# Designing a minibinder for a Fusarium protein

The target is a fungal N-terminal domain-containing protein from Fusarium, possibly just one domain of it.

Target sequence: MADPLSIASSVAGLVSLGLTLCGGLHNYFNAAKDRHRDIETASQNLNLLQSNILIIQSSTLKLGHRHALSANGVNQGLANCESQLNTLQQTLLDLTRAEGLSDTKGKLKRQKLIVRYPFDQKKLLQLQDQLSKANATLSNFVQNFHL

Starting binder: SPILSRAEQLAQLDRFFEALGRYLANGDDDLEEAADEAEALKDISRRDPGFLAELRAIQARERARRGPRPIDESDPGDREFLYLNILLAVLN

Backbone model:
């Protein structure tokens, strides 16, 4: 049975991954709007994903304390959520490959990646499908533990 | 240093668009030149806020005229719109 500190650590890891991913997706969708008219549904699903991550973040203590009797279930649910977010993160990284520079050169590198990598229709459809699956997984987690 | 005329500012914009086109086509060997030309436009925009305001107005007008259609880089007008979008993101 996992203890509350182990659950809190797992929640912190999931939230860090999730919020980083949502930031990257927001940047990608905003930069791609002029090239892709059909991303409105994906943007709405991204807002839902971010909301579920924030709910999980705000429930860290509740998850650690309330669910001591079902700690294995909480840990398995968190692992499932993280697996979906990792899959989505890998797809985003394949699409963007952003540099860490914040100056003019860094901004130009980012713009080139967005321009040259915005349209692989298979990858965009894959991204949208993975976003929907991540939402389903996180929403189920939120519902199963009454968050 | 004196404020550049509008014609000189547009010539600098043309130099940036040429360097940007090379960078987008060729890769990192052309990054330094594109960045230098963008820095020159950043300096112009600091000295003449009206120039930056004009570029943003052109962007807004062209976006309204085009609607949501995808950019076609083989079309010179679409290419210029793309390059203007990139410049304004870099200057932001």
């Amino acid at each position: 049975m996992a203890d509350p500190l182990s659950i809190a650590s797992s929640v912190a890891g999931l939230v860090s991954l999730g919020l980083t991913l949502c930031g990257g997706l927001h940047n990608y969708f905003n930069a791609a709007k002029d090239r892709h008219r059909d991303i409105e549904t994906a943007s709405q699903n991204l807002n839902l994903l971010q909301s579920n991550i924030l709910i999980i973040q705000s429930s860290t203590l509740k998850l650690g304390h309330r669910h001591a009797l079902s700690a294995n279930g909480v840990n398995q649910g968190l692992a499932n959520c993280e697996s979906q977010l990792n899959t989505l993160q890998q797809t985003l990284l394949d699409l963007t490959r952003a540099e860490g520079l914040s100056d003019t050169k860094g901004k130009l590198k980012r713009q080139k990646l967005i321009v040259r990598y915005p349209f692989d229709q298979k990858k965009l459809l894959q991204l949208q499908d993975q976003l929907s699956k991540a939402n389903a997984t996180l929403s189920n987690f939120v519902q199963n533990f009454h968050l | 240093s004196p404020i550049l005329s509008r014609a000189e500012q547009l010539a600098q914009l043309d130099r940036f668009f040429e360097a940007l086109g090379r960078y987008l086509a060729n890769g990192d060997d052309d990054l330094e030149e594109a960045a230098d030309e963008a820095e020159a436009l950043k300096d112009i925009s600091r000295r003449d806020p009206g120039f930056l305001a004009e570029l943003r107005a052109i962007q807004a007008r062209e976006r309204a005229r085009r609607g949501p259609r995808p950019i076609d880089e083989s079309d010179p007008g679409d290419r210029e719109f793309l390059y203007l979008n990139i410049l304004l993101a870099v200057l932001n």

All structures and binding outcomes here were predicted by computer, and none was measured in the lab.

(1) I3P replaced a binder loop residue that had no lasting contact with the target. Versus the starting design, this variant was predicted to be about as good a binder. Pro3 made no lasting contact either, which probably explains the tie, and the starting design remained the running best.

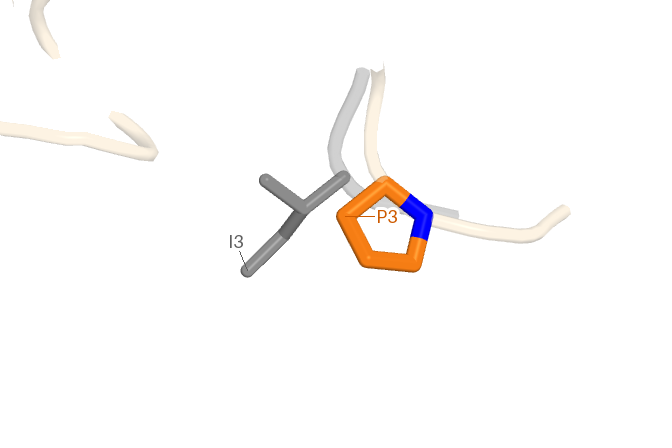
I3P, with no target residue near enough to draw; close-ups show old side chains in gray, new ones in orange and target residues in blue. In every panel, a dashed line is a polar contact in that particular model; the text counts only contacts that most of the models share.

(2) A35L enlarged an alanine in the binder's second helix that rested against target Lys105. Predicted affinity fell sharply, and the replacement was dropped. The variant could not be placed reliably on the target, perhaps because a spot that fitted alanine's methyl group had no room for leucine.

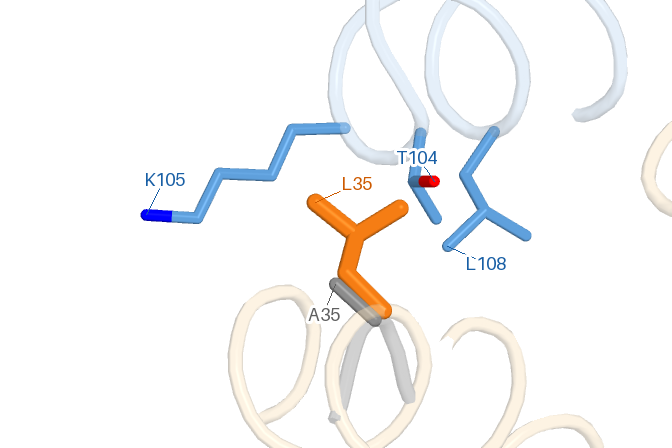
A35L on the earlier design's pose, with target Thr104, Lys105 and Leu108.

(3) L24Y changed a first-helix leucine that lay against target Lys112 and hydrogen-bonded through its backbone to target Arg116. The edited binder was expected to bind less strongly and was set aside. Its binding position was uncertain, so a poor fit for the larger, rigid tyrosine ring is only a guess.

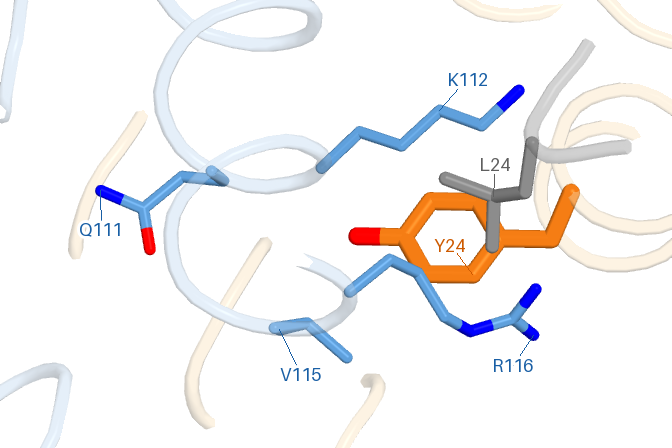
L24Y with target Gln111, Lys112, Val115 and Arg116.

(4) E32A removed a second-helix glutamate that formed a salt bridge with target Lys105. Versus the running best, this variant was a roughly equal binder in the prediction and was not adopted. Ala32 only grazed the lysine, suggesting that this design could spare the charge pair.

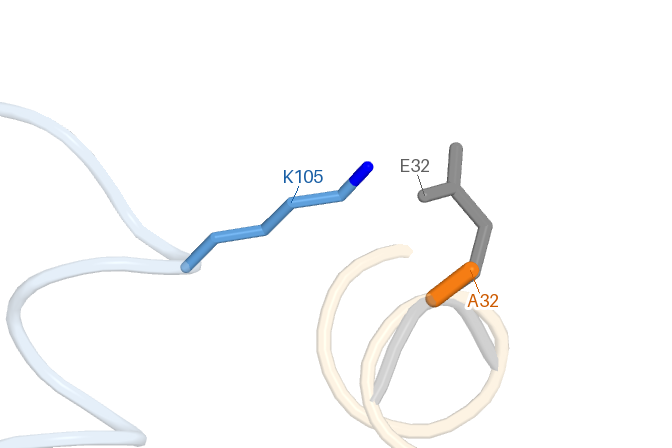
E32A with target Lys105.

(5) L82D put an acid in the fourth helix, where leucine had nestled against target Val115. Computed affinity was reduced, so the leucine stayed. No dependable complex emerged, but a charged group would be a poor partner for valine's hydrocarbon surface.

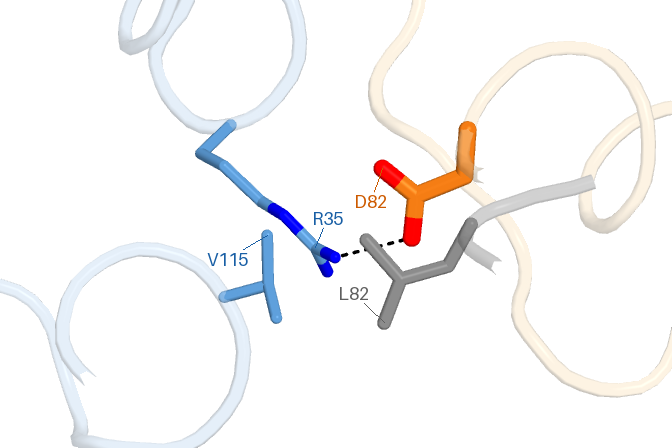
L82D with target Arg35 and Val115.

(6) I86N replaced an isoleucine one turn along the same helix, which leaned on target Gln111. The binder was predicted to hold the target less strongly, and the variant was discarded. Its placement was unclear; asparagine may have lacked the nonpolar shape that isoleucine offered here.

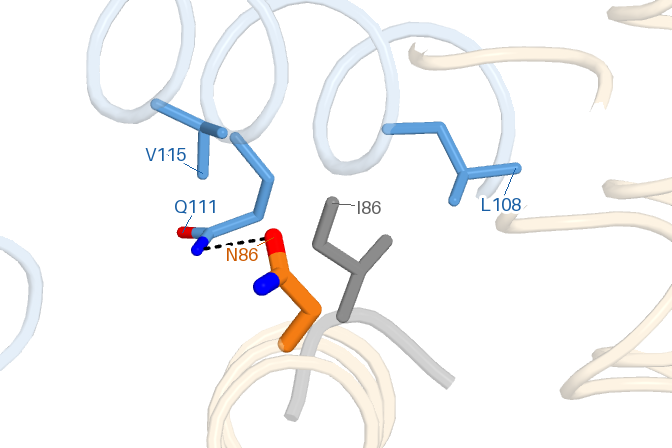
I86N with target Leu108, Gln111 and Val115.

(7) R69I swapped a loop arginine that only brushed target Asp34. Versus the running best, the variant was modelled as a comparable binder and was not kept. Ile69 made equally slight contact, so the positive charge had apparently contributed little.

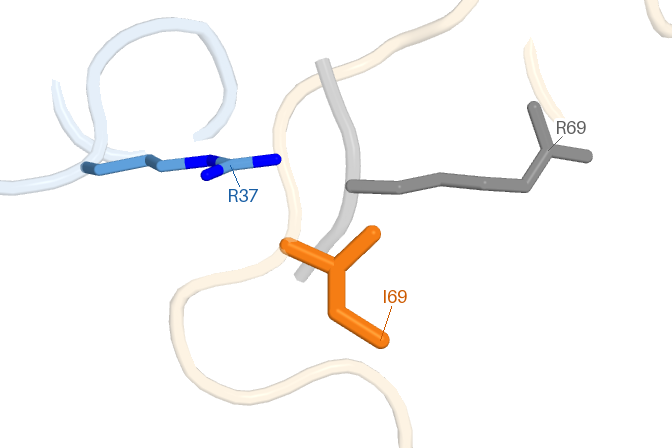
R69I with target Arg37.

(8) L31D changed a second-helix leucine that sat against target Lys105, Leu108 and Lys109. Predicted affinity was essentially unchanged, and the running best stood. Asp31 touched only Lys105 of the three, while binder Asn26 and Asp28 gained backbone hydrogen bonds to target Lys112. These may have offset the lost packing.

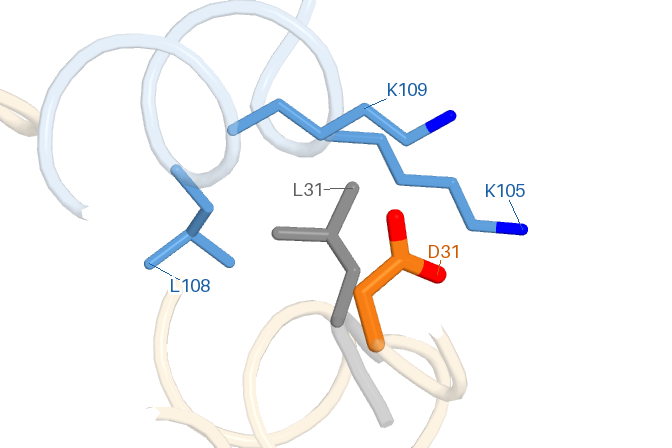
L31D with target Lys105, Leu108 and Lys109.

(9) E73I replaced a loop glutamate that formed a salt bridge with target Arg116. The edited binder was expected to bind less strongly and was not carried forward. The prediction settled on no clear arrangement, though the likely cost was leaving the arginine without its negative partner.

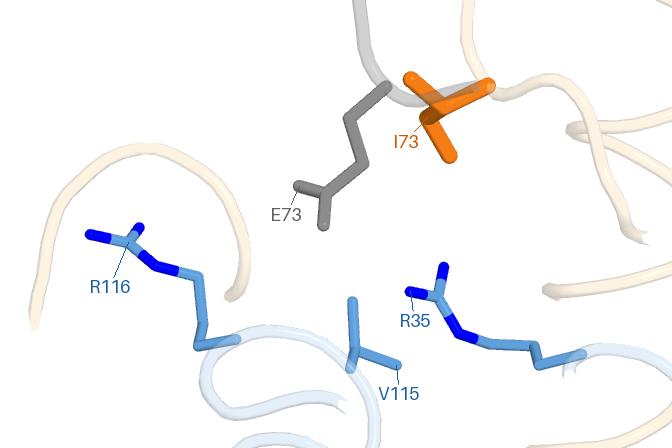
E73I with target Arg35, Val115 and Arg116.

(10) L31T returned to the leucine beside target Lys105, Leu108 and Lys109. Versus the running best, this variant was predicted to bind about equally well, so the starting design stayed in place. Thr31 kept contact with both lysines, and the same backbone bonds to target Lys112 appeared as with aspartate. Position 31 seemed tolerant of smaller polar residues.

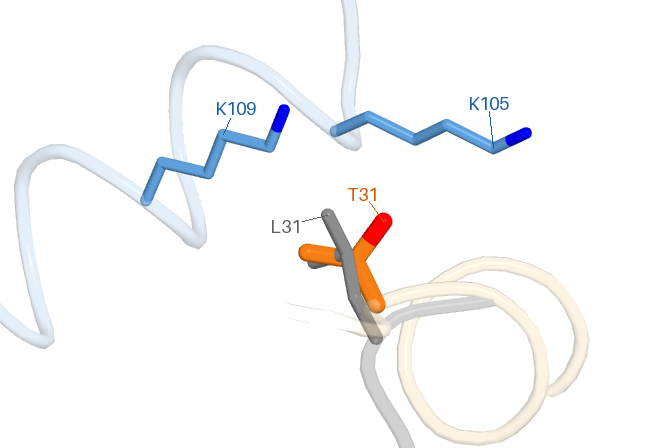
L31T with target Lys105 and Lys109.

(11) R63W exchanged a third-helix arginine, salt-bridged to target Asp34, for tryptophan. Predicted affinity improved greatly, and this became the running best. The binder shifted, with Trp63 lying against target Cys22, His26, Leu46 and Gln50 and hydrogen-bonding to target Asn47. Binder Arg56 gained hydrogen bonds to target Ser16 and Thr20, and binder Gln59 to the backbone of target Leu19.

The shift cost the contacts of binder Leu24, Leu82 and Asn85 with target Arg116, Val115 and Asp34, respectively. Tryptophan's broad ring and hydrogen-bonding NH probably suited this partly polar patch well enough to outweigh those losses.

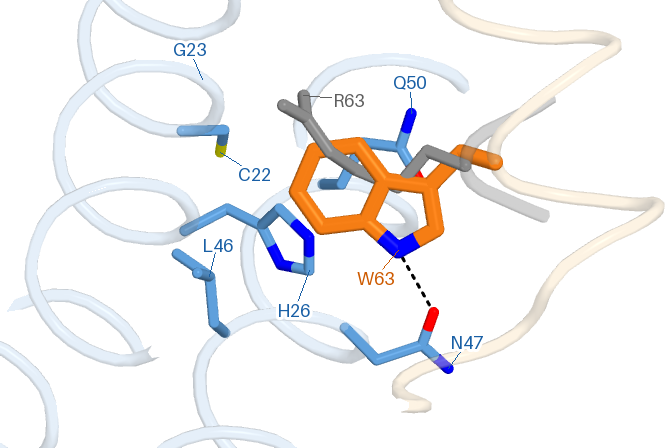
R63W with target Cys22, Gly23, His26, Leu46, Asn47 and Gln50.

(12) R56V and I71N came together. Arg56, in the third helix, had hydrogen-bonded to target Ser16 and Thr20 and touched Leu19, while Ile71, in a loop, had rested on target His26 and Asn30, with a backbone bond to the latter. The edited binder was predicted to bind less strongly, and both replacements were dropped. Val56 scarcely reached Leu19, whereas Asn71 hydrogen-bonded to His26 and made backbone bonds to target Asn30 and Lys33. Losing the arginine's bonds is a plausible cause, but neither replacement was tested alone.

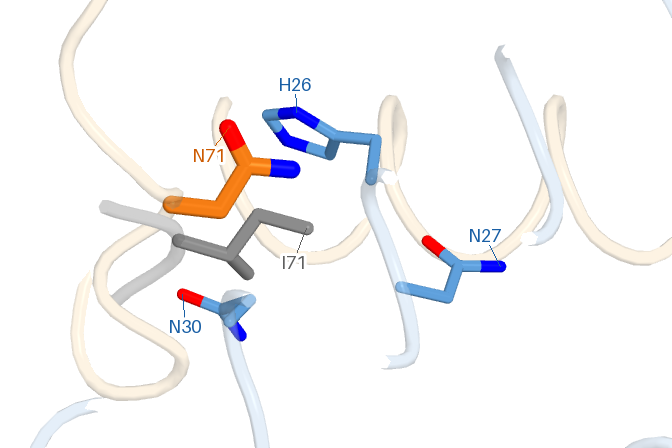
I71N with target His26, Asn27 and Asn30.

(13) P68A replaced a loop proline that touched target Ser43. Versus the running best, this variant was predicted to be a far stronger binder, and it took over. Ala68 packed against target Ser43 and Leu46 and formed backbone hydrogen bonds to target Ser43 and Asn47. Unlike proline, alanine has a backbone NH and no restraining ring, which may have let the loop settle onto the target.

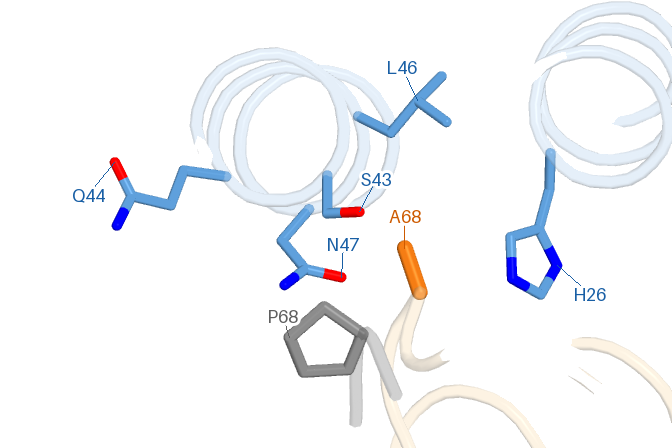
P68A with target His26, Ser43, Gln44, Leu46 and Asn47.

(14) I86Y and A89N altered two fourth-helix residues that both lay against target Gln111, with Ile86 also reaching target Val115. Computed affinity dropped steeply, and neither was kept. The variant had no trustworthy docking position. Both side chains grew, so crowding was possible, but the blame could not be divided between them.

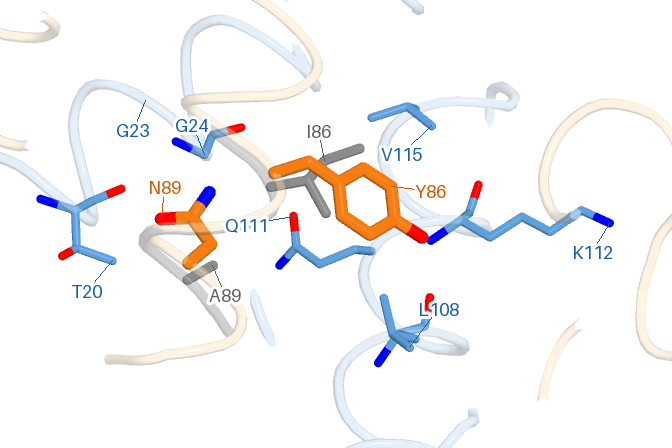
I86Y and A89N on the earlier design's pose, with target residues including Leu108, Gln111 and Val115.

(15) I71L and N85Q changed the loop isoleucine on target His26 and Asn30, and a fourth-helix asparagine that touched target Gly23 and hydrogen-bonded to target Asn27. The edited binder was expected to bind more strongly and became the running best. Leu71 kept the old contacts and added a backbone bond to target Lys33, while Gln85 added a hydrogen bond to His26. Binder Tyr23 lost its backbone bond to target Lys112. Glutamine's longer reach and leucine's different branching may each have helped, but their effects were not separated.

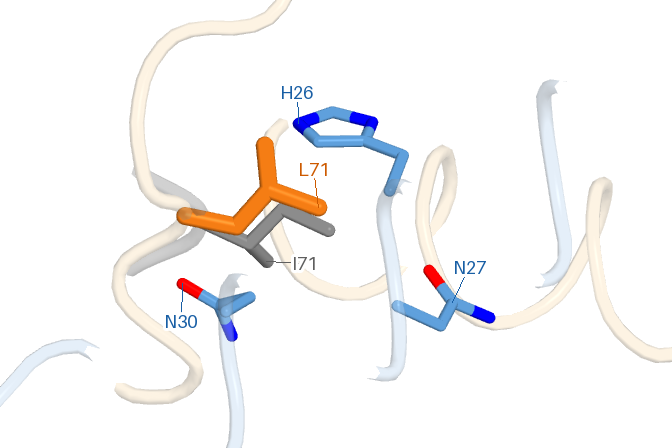
I71L with target His26, Asn27 and Asn30.

(16) E39M replaced a second-helix glutamate that touched and hydrogen-bonded to target Thr104. Versus the running best, this variant was predicted to be a much weaker binder and was abandoned. It could not be positioned with confidence, possibly because methionine is a poor substitute for a carboxylate in accepting a hydrogen bond.

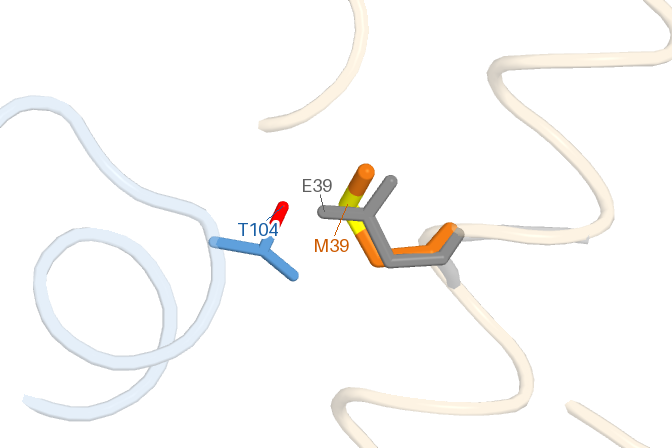
E39M on the earlier design's pose, with target Thr104.

(17) E32Q neutralized the glutamate paired with target Lys105. Predicted affinity was greatly reduced, so Glu32 stayed. Gln32 held no stable contact, binder Ala35 came away from Lys105, and binder Leu24 lacked the backbone bond to target Arg116 that the running best had regained. Since alanine had been tolerated here in the starting design, charge alone cannot explain both results. The salt bridge may have mattered more after the binder shifted, or glutamine itself may have fitted badly.

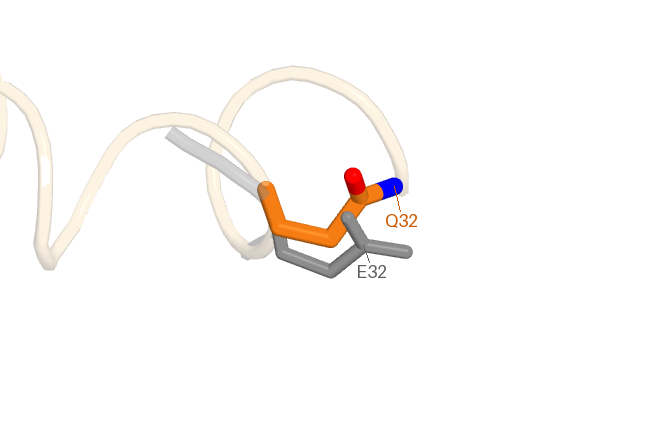
E32Q, with no target residue near enough to draw.

The best design overall came from variant 15 and carried R63W, P68A, I71L and N85Q. It was predicted to bind far better than the start, with a confidently modelled interface.

Final binder: SPILSRAEQLAQLDRFFEALGRYLANGDDDLEEAADEAEALKDISRRDPGFLAELRAIQAREWARRGARPLDESDPGDREFLYLQILLAVLN

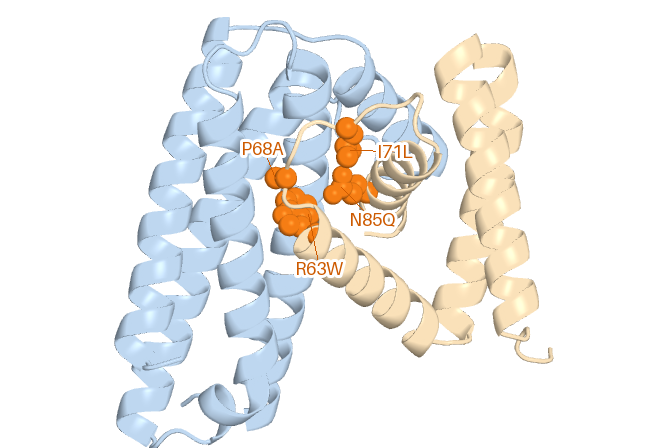
The final complex, with the target in pale blue, the binder in pale orange and side chains that differ from the start as orange spheres.

For this target, the predictions favored a binder that covered two regions. Around target His26, Leu46 and Asn47, they favored tryptophan at binder position 63 and alanine rather than proline at 68. Leu71 and Gln85 were favored as a pair, and a long hydrogen-bond donor such as Arg56 appeared to suit target Ser16 and Thr20.

Along target Thr104 to Arg116, the predictions favored keeping the binder's Leu24 and Ile86 for nonpolar packing, a small Ala35, and glutamates at 32, 39 and 73 facing target Lys105, Thr104 and Arg116. Binder positions 3, 31 and 69 tolerated the replacements tried, at least in the starting design. The changes to avoid were extra bulk at 24 or 35, an acid at 82, asparagine at 86, the Tyr86 and Asn89 pair, the Val56 and Asn71 pair, nonpolar residues at 39 or 73, and glutamine at 32.